A nanobody against a eukaryotic peptidylprolyl isomerase

The surface covered by this nanobody belonged to a eukaryotic peptidylprolyl isomerase. It was built from strands and part of a helix, both bearing aromatic side chains, together with loops in which hydrophobic residues lay among glycines, prolines and arginines. None of the nanobodies described here was made or assayed, and all structures and effects on binding are predictions.

Target sequence: MGVTKTIIKEGSGEKPKPGQTVVIEYTGWLKDASKSDKKGNKFDSSVGRGDFEVKIGVGQVIRGWDEGVTQMRVGEKATLDISRLNSPGTDSMPSDFGYGARGFPGHIPANADLMFDVELKDLK

Starting nanobody sequence: QLQLVESGGGLVQAGGSMRLSCAASRNFGNYLYGWHRQAPGKQRELVAKILGGETDYADSVKGRFTISRDNTKNTVYLQMNSLKVEDTAVYYCAAFMGMKWESYWGQGTQVTVSS

Here is the predicted structure of the unmutated complex.
Amino acid sequence: MGVTKTIIKEGSGEKPKPGQTVVIEYTGWLKDASKSDKKGNKFDSSVGRGDFEVKIGVGQVIRGWDEGVTQMRVGEKATLDISRLNSPGTDSMPSDFGYGARGFPGHIPANADLMFDVELKDLK
Amino acid sequence: QLQLVESGGGLVQAGGSMRLSCAASRNFGNYLYGWHRQAPGKQRELVAKILGGETDYADSVKGRFTISRDNTKNTVYLQMNSLKVEDTAVYYCAAFMGMKWESYWGQGTQVTVSS
């Protein structure tokens, strides 16, 4: 499994079912193994802008989220450690995008290992 | 799909100012937005980025350029002051959705700074 979940705060609610809409607060960092918490440069966050809502378990987000968030209970906060191995074949993306539609030059490299803090606030 | 459309480019004298606009076709909330530029014969470089009110800039533009966002208009701006000839480039607006690991690019707007 290319995602490892470490609980920060336990939840007591239900786990999401595939296709269910989750309500999430998150922050994402590039993984930096030299850091004690492995959190390198921040690349994404919902904090301060309202919670993120998405159908989970159905390929609308990266595989590490589909696998990690479906293991969480409502009320849980956890760190997801996501290796690029959860995205095999990303190197096969068409080169005519110039950046493989997978990076953000100068900010986010293609095929990066990622750290996310995720709080599952609600299910809809 | 999210679509981004840049406007506001053109010809400007060195030392002048210009504001670029990037209109997004939809408000999906929590995108990282950035302005990149590509000068003739150069690789595209990140100039400025904004995520949740946090901003960051390339060293070459710090103190001269300001990125901002108006959520009511789904528009990202780049205010460029004290322009230099080396700022001449095609400027691209971009957005990144980390949860889908996808980027979206505008078509670009030309900025030409004359001496």

Residues are numbered sequentially along each chain, without an antibody numbering scheme. Every edit was made in the nanobody, and each variant was built from and compared with the baseline, the best design up to that point. The starting design had no dependable modelled placement on the target.

The first variant combined G34F in CDR1 with K49L and E54K in CDR2, and it was about as likely to bind, by the model, as the start. Neither design could be placed reliably, so no contacts could explain the result. The edits were set aside.

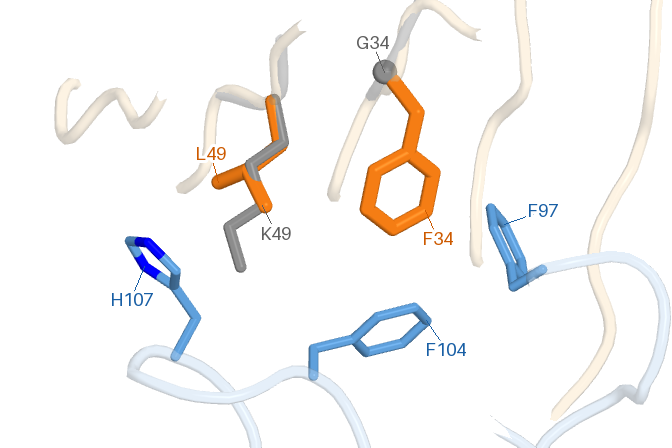
K49L and G34F near target F97, F104 and H107, with the old binder laid onto the new pose, old side chains in gray, new ones in orange and target residues in blue. Throughout, dashed lines are the polar contacts of just the one model drawn; some don't hold up in repeat predictions, and the text doesn't count them.

L32M in CDR1, with L51I and G52T in CDR2, left predicted binding essentially unchanged. Two exchanges among hydrophobic side chains and the addition of a small polar one still gave no settled complex. The start remained the baseline.

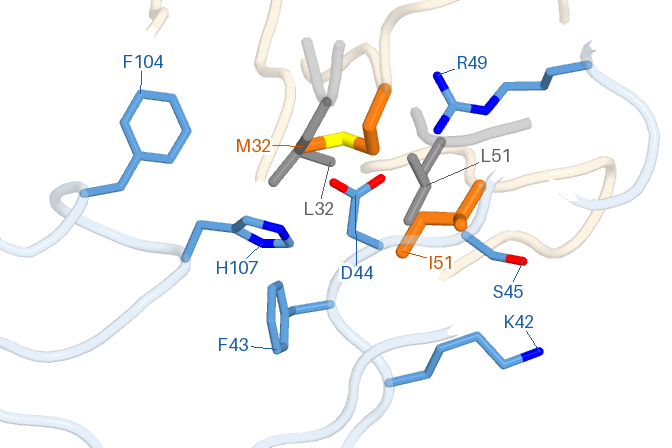
L51I and L32M with target F43, D44, R49 and F104.

A94L, at the base of CDR3, gave a better predicted binder. The nanobody now took up a definite position, with L94 resting against target F104. Leucine reaches farther than alanine and probably supplied nonpolar surface that this aromatic loop residue needed. The edit was carried forward into a new baseline.

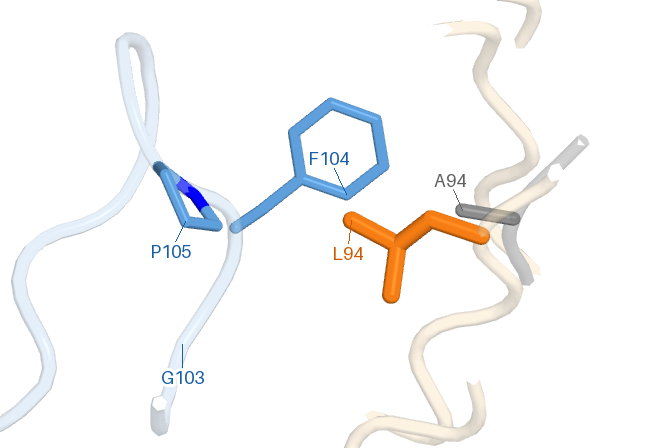
A94L beside target G103, F104 and P105.

L32R and Y33F in CDR1, together with S103R in CDR3, were strongly disfavored by the calculation. In the baseline, binder L32 lay against target F104 and I108, binder Y33 grazed the same phenylalanine, and binder S103 hydrogen bonded to the backbone of target G103. The variant had no reliable placement. An arginine among hydrophobic groups was a plausible cause, although the edits could not be judged separately.

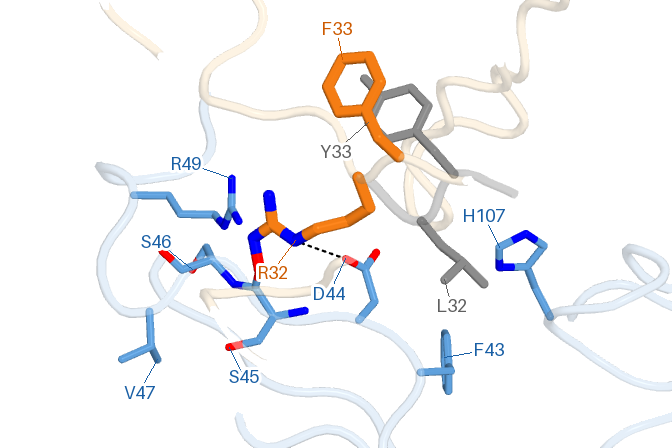
L32R and Y33F with target F43, D44, R49 and H107.

N30D in CDR1 was expected to reduce affinity. The asparagine had leaned on target R49, and with aspartate the binding arrangement became uncertain. An acid beside an arginine might have seemed a good match, and the contacts did not explain the loss.

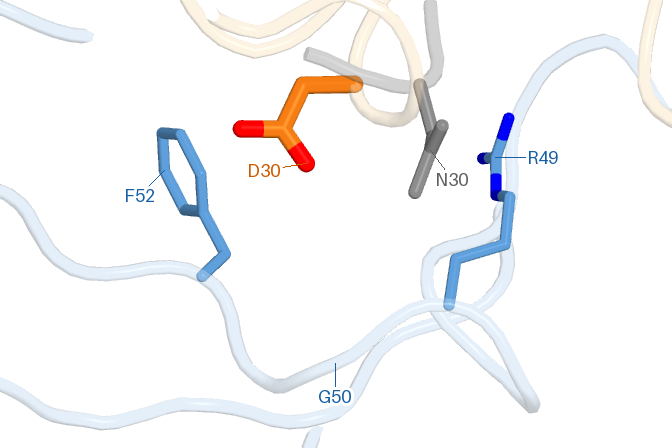
N30D near target R49, G50 and F52.

K100E in CDR3 produced a much poorer predicted binder. The lysine had lain against target Q60, whereas the glutamate variant found no clear position. Charge reversal may have mattered, but contact with a neutral glutamine did not account for so large a penalty.

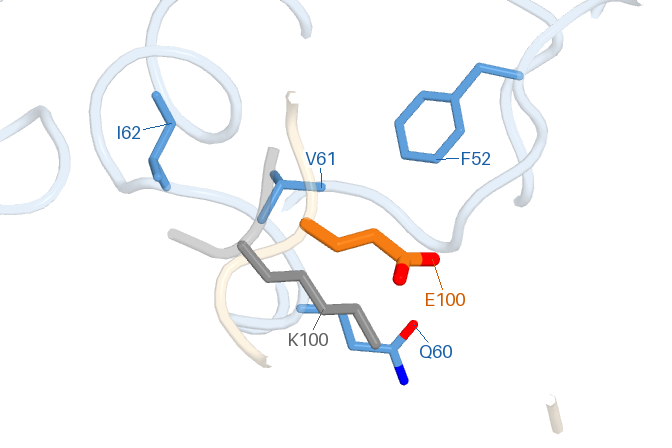
K100E beside target Q60, V61 and I62.

With F96L in CDR3, the nanobody was far less likely to bind, by the model. The phenylalanine had fitted against target G103, F104 and I108, and the complex lost definition without it. Leucine is also hydrophobic, so the site appeared to need the size or flat face of the ring.

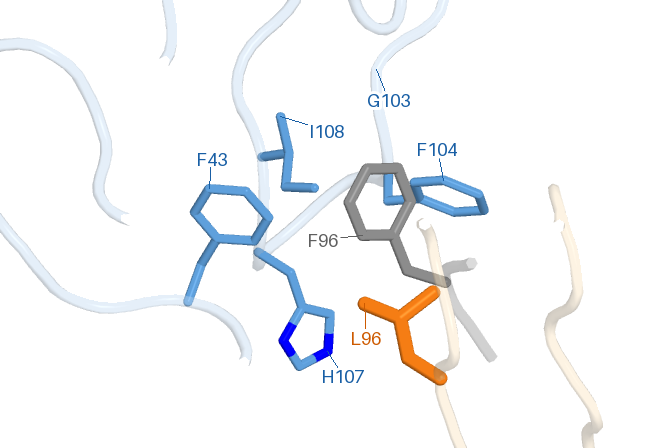
F96L with target G103, F104 and I108.

L51W in CDR2 was level with the baseline by the score. Leucine had touched target K42, F43 and D44, while tryptophan kept target F43 and reached target H107. The larger side chain seemed to trade one set of contacts for another of similar worth, and leucine was retained.

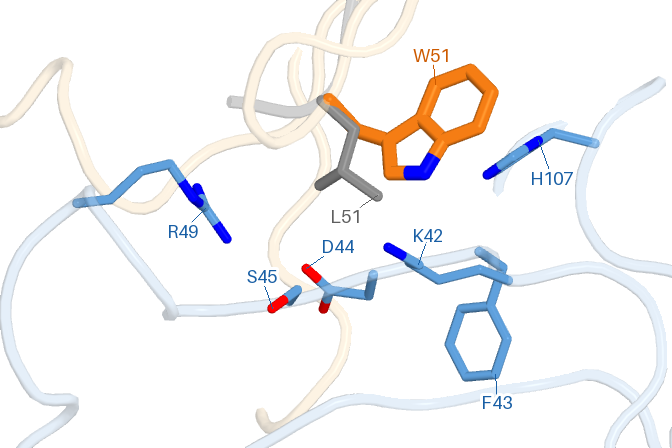
L51W among target K42, F43, D44 and H107.

L51S, at the same position, was inferior by the score. The leucine contacts with target K42, F43 and D44 gave way to an uncertain placement. Since tryptophan had been tolerated, serine was probably too short to engage this stretch of the target.

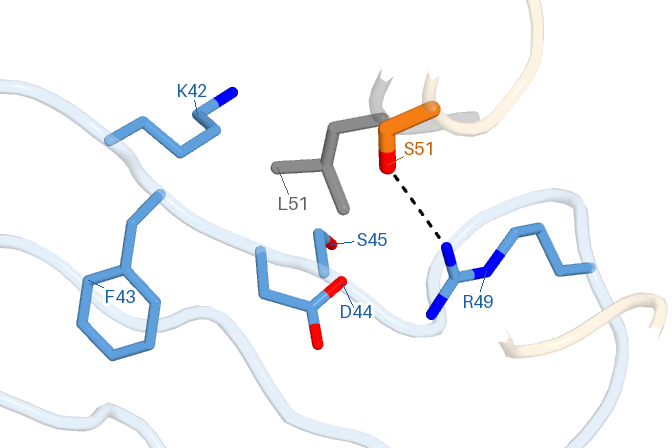
L51S beside target K42, F43 and D44.

The calculation disfavored K100T in CDR3. The lysine that met target Q60 was gone, and no dependable complex emerged. Threonine is short and neutral, and it cost less than glutamate had, suggesting that losing lysine was harmful even without a reversal of charge.

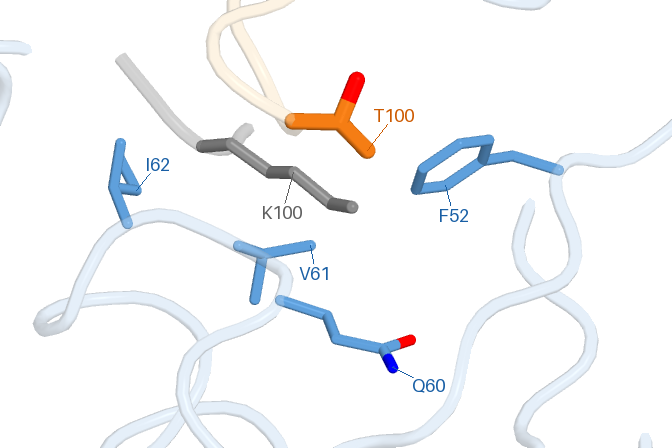
K100T near target Q60, V61 and I62.

M99L in CDR3 made a poorer predicted binder. Methionine had nestled among target Y26, F52, V61 and W65, with a hydrogen bond joining its backbone to that of target I62. The leucine variant could not be positioned with confidence. A flexible, unbranched chain with a polarizable sulfur probably suited this aromatic pocket better than a branched one.

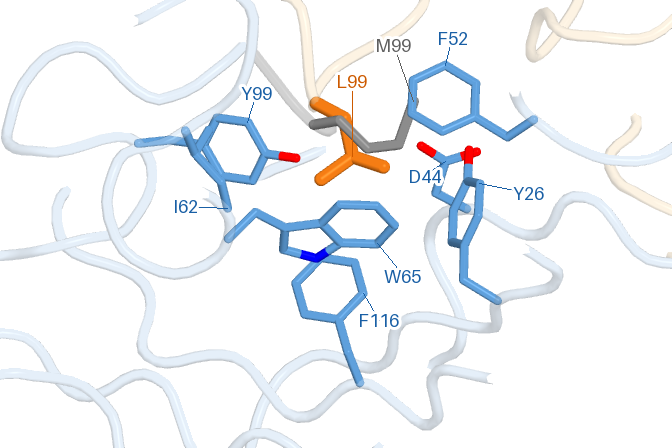
M99L among target Y26, F52, I62 and W65.

G34Y in CDR1 was neither favored nor disfavored by the calculation. Glycine had brushed target F104, tyrosine brushed target I108 instead, and the nanobody shifted. The backbone of binder G29 gained a hydrogen bond to target R49, and binder H36 came against target Y99. In exchange, binder N30 left target R49, binder L32 left target F104, and binder H36 lost its hydrogen bond to the backbone of target P105. Gains and losses apparently cancelled, and glycine stayed.

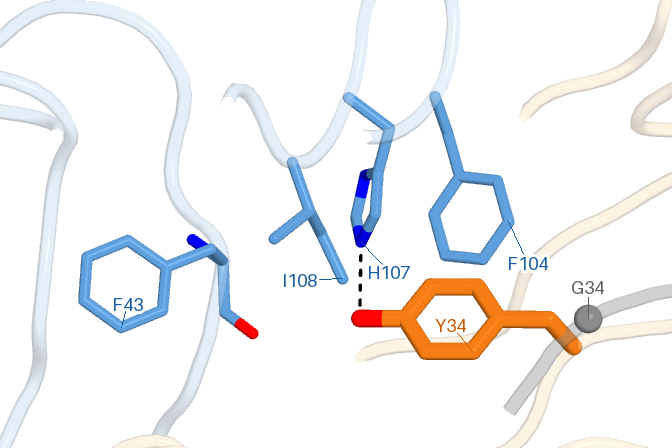
G34Y with target F104, H107 and I108.

L94A, F96Y and S103G, all in CDR3, were expected to reduce affinity sharply. They removed the leucine touching target F104, added a hydroxyl to the ring beside target G103, F104 and I108, and deleted the serine side chain bonded to the backbone of target G103. No firm placement survived. Undoing A94L probably contributed, but the share of each edit was unknown.

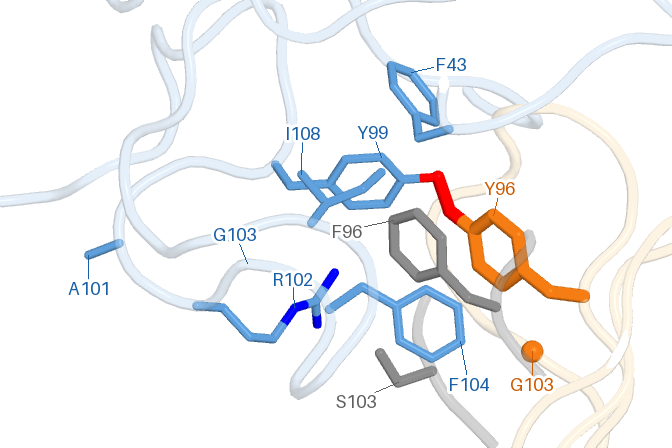
F96Y and S103G near target R102, G103, F104 and I108.

K100I in CDR3 was far inferior by the score. As with glutamate and threonine, replacing the lysine beside target Q60 left the complex ill defined. Hydrophobic bulk was evidently no substitute, and the length, flexibility or positive charge of lysine may each have counted.

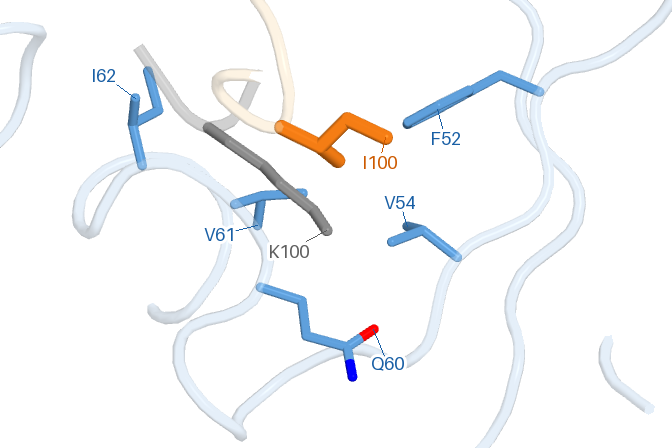
K100I with target F52, Q60 and V61.

Y31F in CDR1, L51D in CDR2 and G98N in CDR3 made the nanobody much less likely to bind, by the model. Binder Y31 had only skimmed target F52, binder L51 had covered target K42, F43 and D44, and the backbone of binder G98 had hydrogen bonded to target D44. The new arrangement was unresolved. Repulsion between aspartates or crowding at the former glycine could have been responsible.

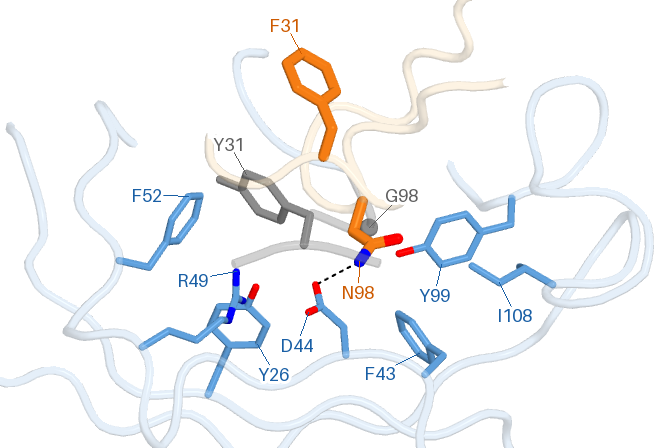
G98N and Y31F near target F43, D44 and F52.

L51Q in CDR2 was expected to enhance affinity. Where leucine had simply rested on target K42, F43 and D44, glutamine hydrogen bonded to the backbone of target F43 and to target D44, and lay against target R49. Binder W101 also gained a hydrogen bond to the backbone of target P109. Glutamine seemed to combine the reach that serine lacked with an amide that neither leucine nor tryptophan offered. This variant became the baseline.

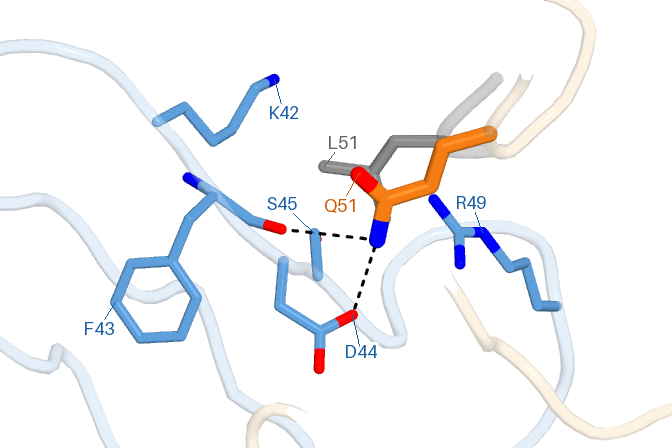
L51Q beside target F43, D44 and R49.

N30Y in CDR1, G52D in CDR2 and M97D in CDR3 were together favored by the calculation. Binder Y30 kept the contact with target R49 and added a hydrogen bond to it through its own backbone. Binder D52 formed a salt bridge with that arginine, which glycine had hardly reached, although it also came near the like charge of target D44. Position 97 made no lasting target contact before or after, and binder W105 gained a hydrogen bond to the backbone of target A101. Closer engagement of the arginine was a reasonable explanation, but no edit was tested alone. All three entered the baseline.

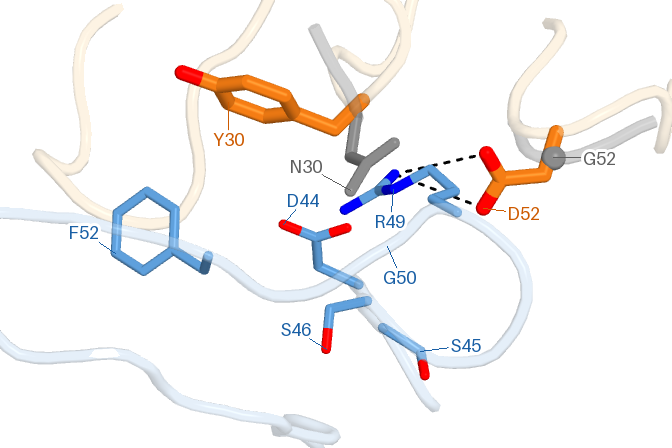
N30Y and G52D with target D44, R49 and F52.

L32D and G34R in CDR1, with S103A in CDR3, yielded a far poorer predicted binder. Binder L32 had pressed on target F104, and binder G34 had lightly touched it. Binder S103 had met target R102 and bonded to the backbone of target G103. The variant lacked a trustworthy placement, perhaps because it put charges beside an aromatic ring while removing a hydrogen bond.

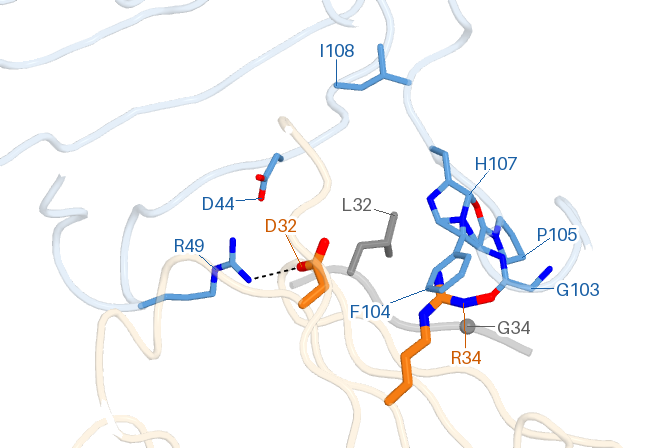
L32D and G34R near target G103, F104 and I108.

Y30R in CDR1, with G98Y and K100D in CDR3, was heavily disfavored by the calculation. Binder residue 30 gave up target R49 for target F52. Binder Y98 met target F43, D44 and I108 and bonded to the backbone of that phenylalanine, which glycine had only grazed. Binder D100 made just glancing contact with target Q60, V61 and I62. Elsewhere, binder Q51 lost its bond to the backbone of target F43, and binder W101 parted from target L85. The loss agreed with the other replacements of K100, though it could not be assigned to one edit.

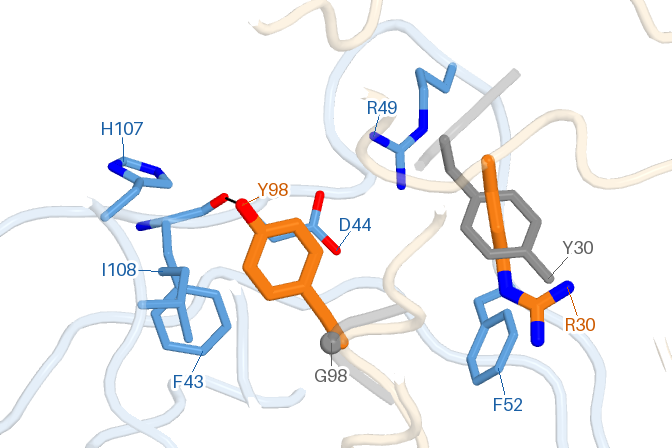
G98Y and Y30R with target F43, D44, R49 and F52.

The best design overall carried N30Y, L51Q, G52D, A94L and M97D. It was a far better predicted binder than the start, and its interface was modelled with moderate confidence.

Final nanobody sequence: QLQLVESGGGLVQAGGSMRLSCAASRNFGYYLYGWHRQAPGKQRELVAKIQDGETDYADSVKGRFTISRDNTKNTVYLQMNSLKVEDTAVYYCLAFDGMKWESYWGQGTQVTVSS

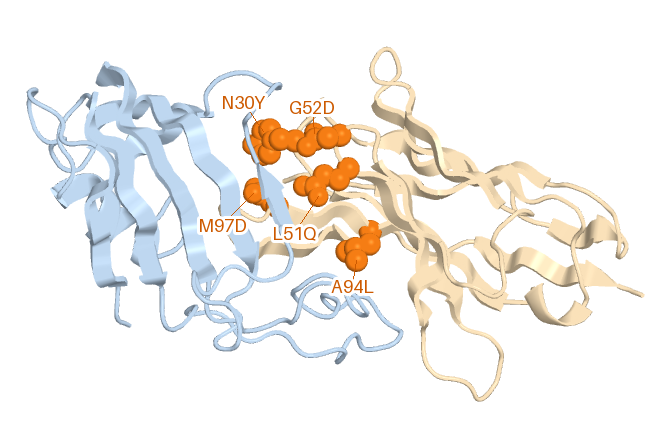
The whole final complex, with the target in pale blue, the binder in pale orange and side chains that differ from the start as orange spheres.

The predictions favored a largely nonpolar enclosure for target F104, formed by binder L32, L94 and F96 with support from binder H36, L46 and K49. Leucine was preferred to alanine at position 94, and phenylalanine to leucine at 96. Further along CDR3, they favored methionine at 99 for the pocket of target Y26, F52, W65 and F116, and lysine at 100 beside target Q60. Binder W101, which was never edited, lay among target L30, F43, L85, I108 and L114, and it joined binder S103 and W105 in hydrogen bonding to the backbone of the loop around target F104.

On the polar side, the predictions favored glutamine at binder position 51, long enough to bond with target F43 and D44, and, as part of a joint change, tyrosine at 30 and aspartate at 52 around target R49. They argued against serine at 51, aspartate at 30, leucine at 99 and every tested replacement of binder K100. With less certainty, because those edits came in groups, they also argued against charged side chains at binder positions 32 and 34 and against losing the hydroxyl of binder S103.